# Nanobody substitutions against DsrB, worked through one mutant at a time

The target is Protein DsrB from *Rouxiella badensis*; the sequence shown may be one domain of it.

Target sequence: MGQIMKVNDLVTVKTDGGVRREGTVLEVETFYEGVMYLVALEDYPAGIWFFNESQSKDGTFVEPRDA

Starting nanobody, with residues numbered sequentially along the chain: QVQLVESGGGLVQAGGSLRLSCAVSGRTSSTGTVGWFRQAPGKEREFVAGILWDGGLTYVADSAKGRFTISRDNAKNSVYLQMDSLKPEDTALYYCAASSLKGLGGLHRPRFYDYWGQGTQVTVSS

This is the structural model for those sequences.
């Protein structure tokens, strides 16, 4: 599914540390190139922005966490 | 109000190394991310690497992963791009840019950056 997450969705995010981190979507912004998510992490409760590119699998940073 | 000045560019042979510096002045408490971009003639501006101003988490583009390292010096209000194992394909004008957004890994489009330096040329000869 073209995974467009919503505010308050539970997600995992890709980081350079190699381990996906758990987070909660705070905001969603849609662009023609993809979707940008503000994701709250444990150590960043105000959120960090991650961008899912519509044209690249490797450019997908935010994925749904199965409830 | 935020000003960015790049330095450290130059001519280098393939396989060589350069260290680019980005001096950040006129700071605001809302500066969230510093990124490096590059633009070769006839191509679009391309994201290279980014670092969160606070916390220091980084992301490096796949084309540069394993060869380039981004870092920050808190005392000097500076961000660095260490470029190793340089290839002719790395030849470009390198820009640093600042965003009020705190972005990691995916904040690679120029439209998300509010302040830009004028660039420093990197030329890699074969």

Every structure and every binding effect discussed here was computed, and none of it has been measured in a laboratory.

## Gly103 to Leu

The first mutant changed Gly103, in the nanobody's CDR3, to Leu. This substitution is predicted to strengthen binding, so it was carried into the working design. Gly103 had only slight contact with the target's Ile48 and Trp49. Leu103 packed against Met36 and Trp49 instead, probably because it offers a greasy side chain to a greasy patch where glycine has none. Elsewhere, the backbone of Gly105 gained a hydrogen bond with the backbone of the target's Phe51, while Tyr59 lost its backbone hydrogen bond to Asp16 and Leu107 lost its packing on Met36.

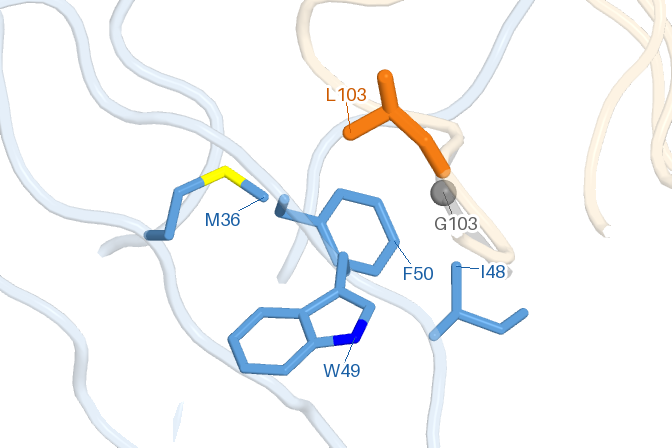
Gly103 to Leu, with the old side chain in gray, the new one in orange and target residues Met36, Ile48, Trp49 and Phe50 in blue. Dashes in these pictures mark polar contacts in a single prediction; the text goes by what most predictions agree on, which may be fewer bonds.

## Leu101 to Phe with Gly105 to Leu

Two CDR3 positions changed together here: Leu101 became Phe and Gly105 became Leu. The predicted effect is negative, and the working design stayed as it was. Leu101 had packed on the target's Trp49, and Gly105 had paired backbone to backbone with Phe51. No reliable pose came out for the mutant, so its new contacts are unknown. Both side chains grew, and a crowded loop is a reasonable inference, but this pair cannot show which substitution did the harm.

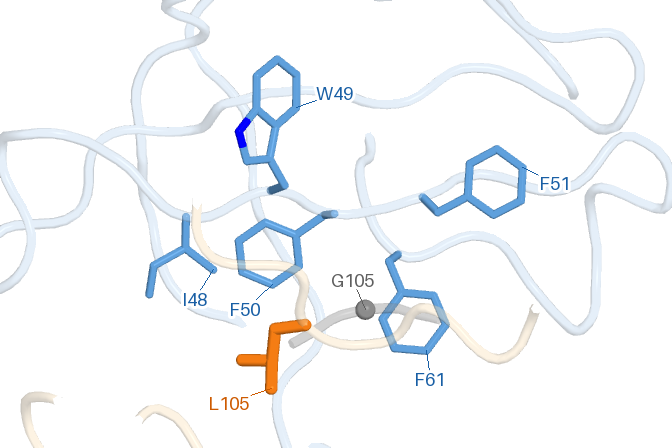
Gly105 to Leu, shown with target residues Ile48, Trp49, Phe50, Phe51 and Phe61.

## Gly105 to Ala

This mutant made a smaller change at the same CDR3 position, Gly105 to Ala, on its own. The modelled interaction gets weaker, so glycine was kept. Ala105 held on to the backbone hydrogen bond with the target's Phe51 and even added packing on Phe50 and Phe61. Meanwhile, the binder's Leu103 lost its contact with Met36. That loss may be part of the cost, though the contacts at position 105 itself would not have suggested a weaker result.

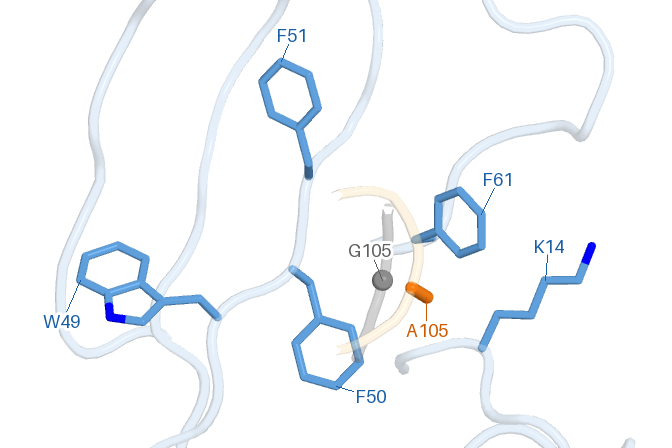
Gly105 to Ala, shown with target residues Lys14, Trp49, Phe50, Phe51 and Phe61.

## Gly55 to Asn with Leu103 to Pro

Gly55, in CDR2, became Asn, and Leu103, in CDR3, became Pro. Together they are predicted to weaken binding by a large margin, and neither was kept. Gly55 had made only slight contact with the target's Tyr44, whereas Leu103 packed on Met36 and Trp49. The mutant's pose was not trustworthy enough to read. Proline is smaller than leucine and would probably fill the greasy patch less well, but the two substitutions were not separated.

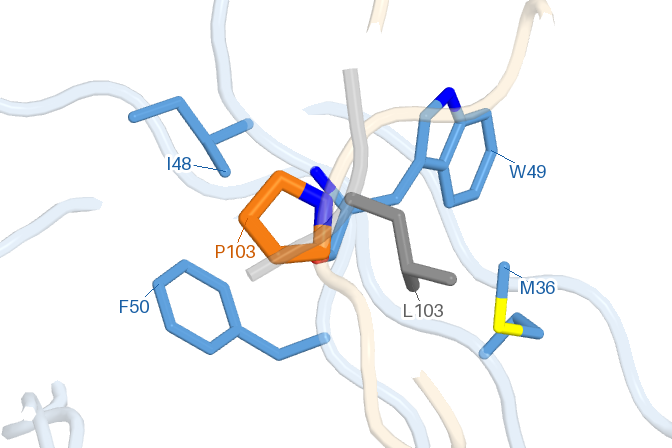
Leu103 to Pro, with the variant laid onto the earlier design's pose, near target residues Met36, Ile48, Trp49 and Phe50.

## Lys102 to Ile

Lys102, in CDR3, was replaced by Ile. Binding is predicted to weaken, and lysine stayed in the working design. Lys102 met the target through a backbone-to-backbone hydrogen bond with Trp49. Ile102 kept that bond and added packing on Ile48, so the listed contacts improved while the prediction declined. They do not explain the result; one possibility is that losing lysine's positive charge mattered.

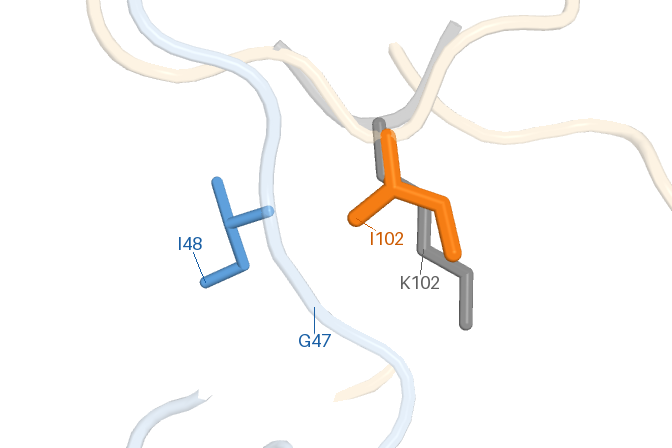
Lys102 to Ile, shown with target residues Gly47 and Ile48.

## Tyr59 to Gln

In CDR2, Tyr59 became Gln. The predicted effect is close to nil, so the working design did not change. Tyr59 had packed on the target's Asp16 and Phe61, and Gln59 only grazed them. Two neighboring framework contacts to Asp16 also disappeared: the backbone hydrogen bond from Val60 and the salt bridge from Lys65. An unchanged prediction despite these losses suggests that the aromatic ring at 59 is not essential, though the contacts do not show what made up for it.

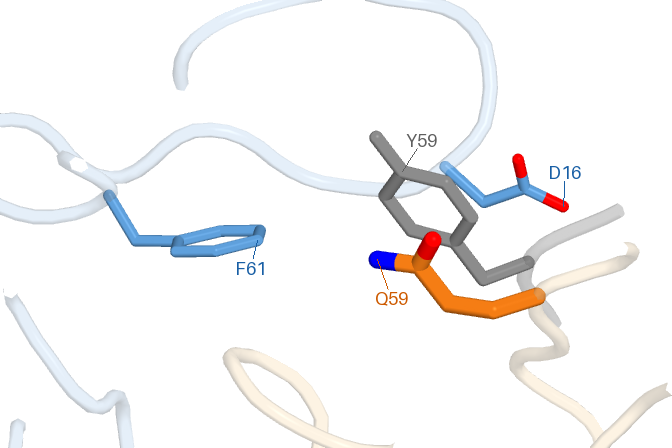
Tyr59 to Gln, shown with target residues Asp16 and Phe61.

## Gly106 to Gln with Phe112 to Ser

This mutant paired two CDR3 substitutions, Gly106 to Gln and Phe112 to Ser. The modelled interaction gets much weaker, and both were dropped. Gly106 had sat lightly against the target's Phe51 and Phe61, while Phe112 packed on Met36 and Phe51. No dependable pose was available afterward. Serine is small and polar, so it would be expected to leave that greasy contact largely unfilled, but the share owed to Gln106 remains unknown.

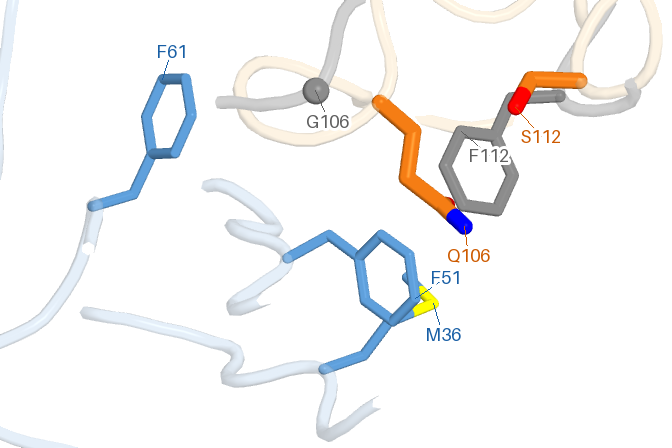
Gly106 to Gln and Phe112 to Ser, shown with target residues Met36, Phe51 and Phe61.

## Leu104 to Arg

Leu104, near the middle of CDR3, became Arg. A large loss of binding is predicted, and leucine was retained. Leu104 packed on the target's Thr15 and Phe50, and its backbone bonded to that of Trp49. The model gave no clear position for Arg104. The likely problem is a charged side chain in place of a greasy one beside Phe50.

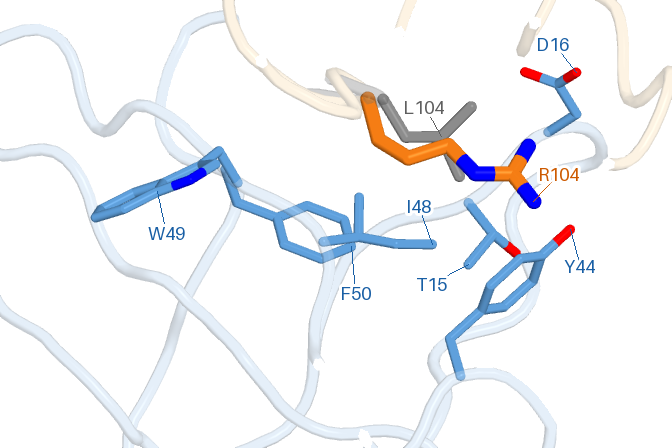
Leu104 to Arg, shown with target residues Thr15, Asp16, Tyr44, Ile48, Trp49 and Phe50.

## Lys102 to Phe

Position 102 in CDR3 was changed again, this time from Lys to Phe. This substitution is predicted to weaken binding, and Lys102 remained. The backbone hydrogen bond with the target's Trp49 survived, and the new ring picked up no listed contact. As with isoleucine, a positive charge gave way to a greasy side chain, which may be what the model penalizes here.

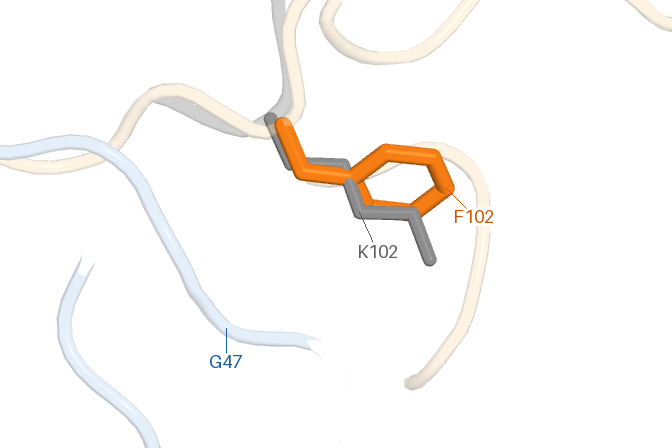
Lys102 to Phe, shown with target residue Gly47.

## Asp54 to Trp

Asp54, in CDR2, became Trp. The predicted effect is negative, so the working design kept aspartate. Asp54 had made only marginal contact with the target's Tyr44. Where Trp54 would sit could not be modelled with confidence. Tryptophan is far bulkier and lacks the negative charge, and the size may be hard to accommodate, but the earlier contacts give little to judge by.

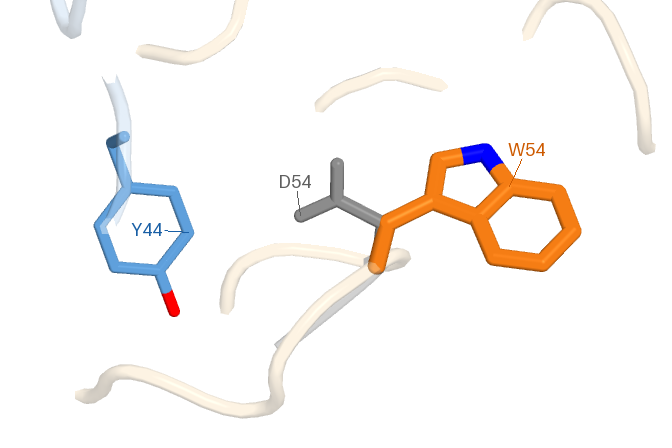
Asp54 to Trp, shown with target residue Tyr44.

## Leu104 to Trp with Arg109 to Leu

Two CDR3 residues changed at once, Leu104 to Trp and Arg109 to Leu. Together they are predicted to weaken binding, and neither was carried forward. Leu104 packed on the target's Thr15 and Phe50 and shared a backbone hydrogen bond with Trp49. Arg109 packed on Phe51 and Glu53 and formed a salt bridge with Glu53. Leucine cannot form that salt bridge, and tryptophan is much larger than the leucine it replaced. Either change could have contributed, and the uncertain pose does not settle it.

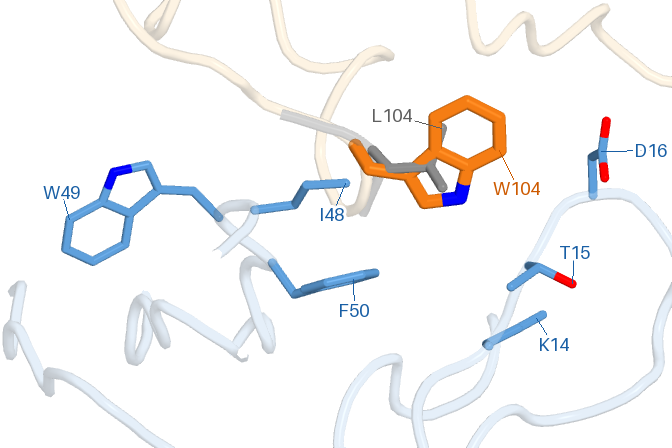
Leu104 to Trp, shown with target residues Lys14, Thr15, Asp16, Ile48, Trp49 and Phe50.

## Tyr59 to Leu

Tyr59 in CDR2 was tested again, now as Leu. The modelled interaction gets weaker, and tyrosine stayed. It had packed on the target's Asp16 and Phe61; the contacts of Leu59 could not be resolved. Since polar glutamine had been neutral here, the loss may reflect leucine's lack of a polar group beside charged Asp16.

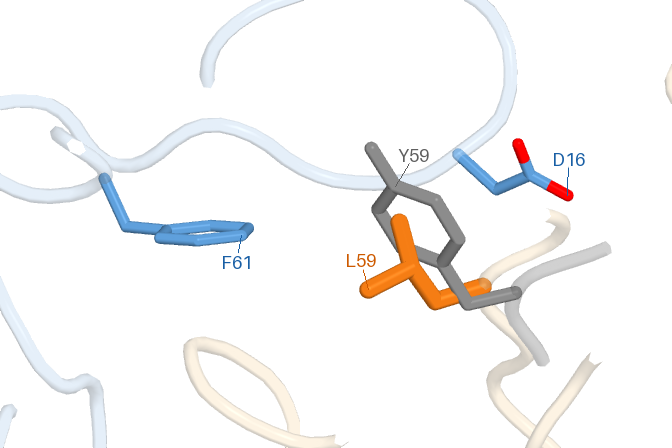
Tyr59 to Leu, shown with target residues Asp16 and Phe61.

## Leu103 to Asn

In CDR3, Leu103 became Asn. Binding is predicted to weaken, and the working design kept Leu103. That leucine packed on the target's Met36 and Trp49, while the asparagine had no well-defined pose. A polar side chain is probably a poor substitute for a greasy one against those two residues.

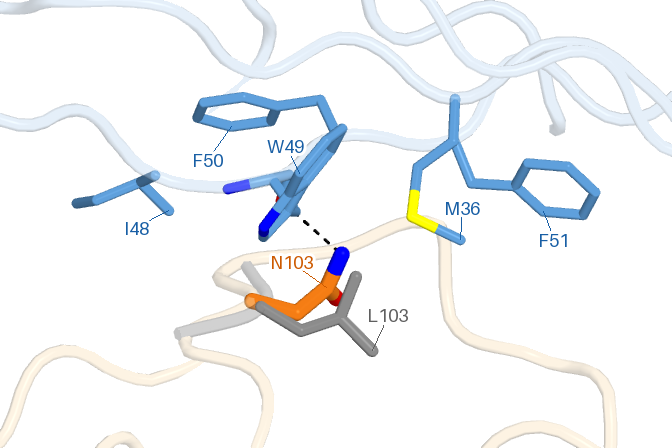
Leu103 to Asn, shown with target residues Met36, Ile48, Trp49, Phe50 and Phe51.

## Gly106 to Asp with Leu107 to Gly

Two adjacent CDR3 residues changed together, Gly106 to Asp and Leu107 to Gly. This pair is predicted to strengthen binding by a large margin, and both entered the working design. Gly106 had lightly touched the target's Phe51 and Phe61, and Asp106 packed on Phe61. Leu107 had no steady contact, while Gly107 lay lightly against Phe51, Glu53 and Phe61.

The surroundings shifted too. Lys102 packed on Ile48, and His108 packed on Met36 and exchanged its hydrogen bond to Glu53 for one to the backbone of Trp49. Leu103 lost Met36, and Gly105 lost its backbone bond with Phe51. The gain may come from this rearrangement around His108, but the two substitutions cannot be credited separately.

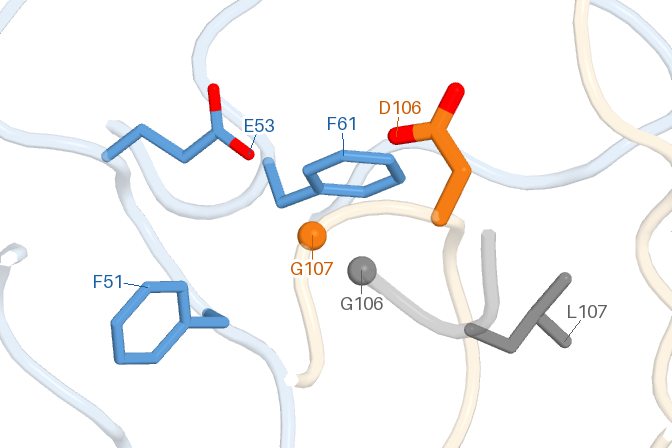
Gly106 to Asp and Leu107 to Gly, shown with target residues Phe51, Glu53 and Phe61.

## His108 to Ile

His108, in CDR3, became Ile. The predicted effect is negative, so histidine was kept. His108 packed on the target's Met36, Trp49, Phe50 and Phe51, and its side chain hydrogen-bonded to the backbone of Trp49. Ile108 retained only the packing on Phe51. Isoleucine's side chain cannot hydrogen-bond, which likely contributed. New contacts elsewhere, from Gly55 to Tyr44 and from Asp62 to Lys14, did not offset the loss.

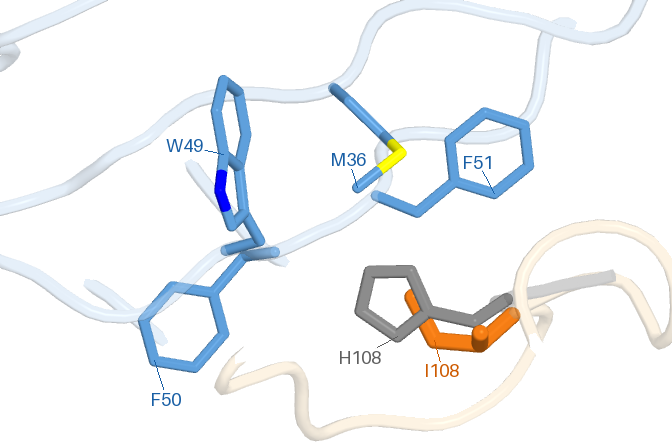
His108 to Ile, shown with target residues Met36, Trp49, Phe50 and Phe51.

## Gly56 to Ala

Gly56, in CDR2, became Ala. This substitution is predicted to weaken binding, and glycine remained. Both residues made the same slight contact with the target's Tyr44, so the contacts leave the result unexplained. Even one added methyl group may be unwelcome here.

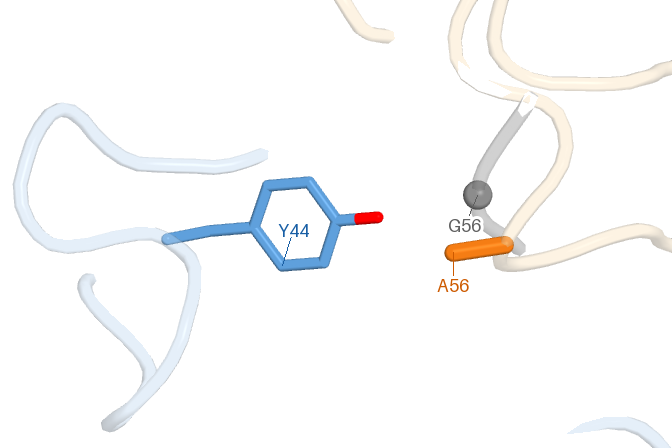
Gly56 to Ala, shown with target residue Tyr44.

## Arg109 to Pro

Arg109, in CDR3, became Pro. The modelled interaction gets stronger, and Pro109 joined the working design. Arg109 had packed on the target's Glu33 and formed a salt bridge with Glu53. Pro109 gave up the salt bridge, kept Glu33 and packed on Phe51, while the backbone of Asp54 gained a hydrogen bond to Tyr44. Greasy contact with Phe51 may outweigh the lost charge pair, although the contacts alone do not prove it.

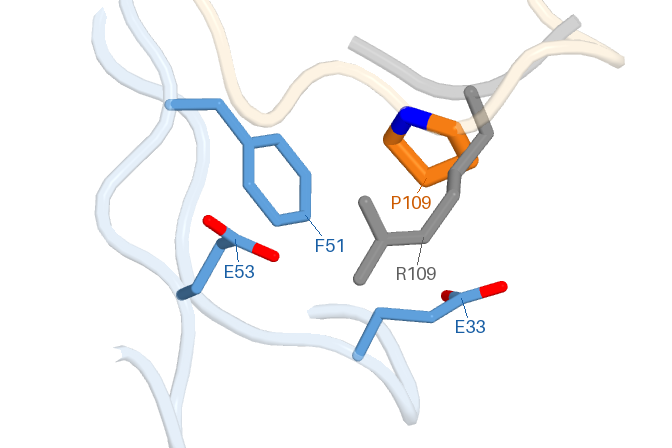
Arg109 to Pro, shown with target residues Glu33, Phe51 and Glu53.

## The final design

The best design overall carries Leu103, Asp106, Gly107 and Pro109, and it is predicted to bind far more strongly than the starting nanobody.

Final nanobody: QVQLVESGGGLVQAGGSLRLSCAVSGRTSSTGTVGWFRQAPGKEREFVAGILWDGGLTYVADSAKGRFTISRDNAKNSVYLQMDSLKPEDTALYYCAASSLKLLGDGHPPRFYDYWGQGTQVTVSS

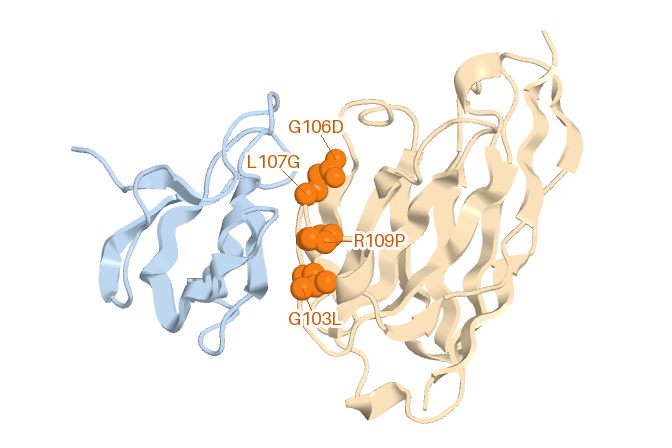
The whole final complex, with the target in pale blue, the binder in pale orange and the side chains that differ from the start as orange spheres.

## What this target wants from a binder

The predictions favor a CDR3 that lays greasy side chains along the target's Met36, Trp49, Phe50 and Phe51. Position 103 wants leucine: glycine and asparagine were both predicted to be weaker. Leucine also looks best at 104, where arginine was strongly disfavored; tryptophan was tested only in a pair. Phe112 appears worth keeping, though its only replacement, serine, was also part of a pair.

Polar groups have their places. His108 combines packing with a hydrogen bond to the backbone of Trp49, and isoleucine did not replace it. Lys102 is favored over isoleucine and phenylalanine, even though its listed contact in the final model is through the backbone. Asp106 and Gly107 are favored as a pair, with their separate roles unresolved. At 109, proline is favored over arginine.

In CDR2, position 59 tolerated glutamine but not leucine, so a greasy side chain there looks unwise. Gly56 and Asp54 are best left alone, as is Gly105 in CDR3, where even alanine was predicted to cost binding. In the final model, Thr58, Val60 and Lys65 all contact the target's Asp16, and Arg111 forms a salt bridge with Glu33. None of these four was varied, so keeping them is a cautious choice and not a tested lesson.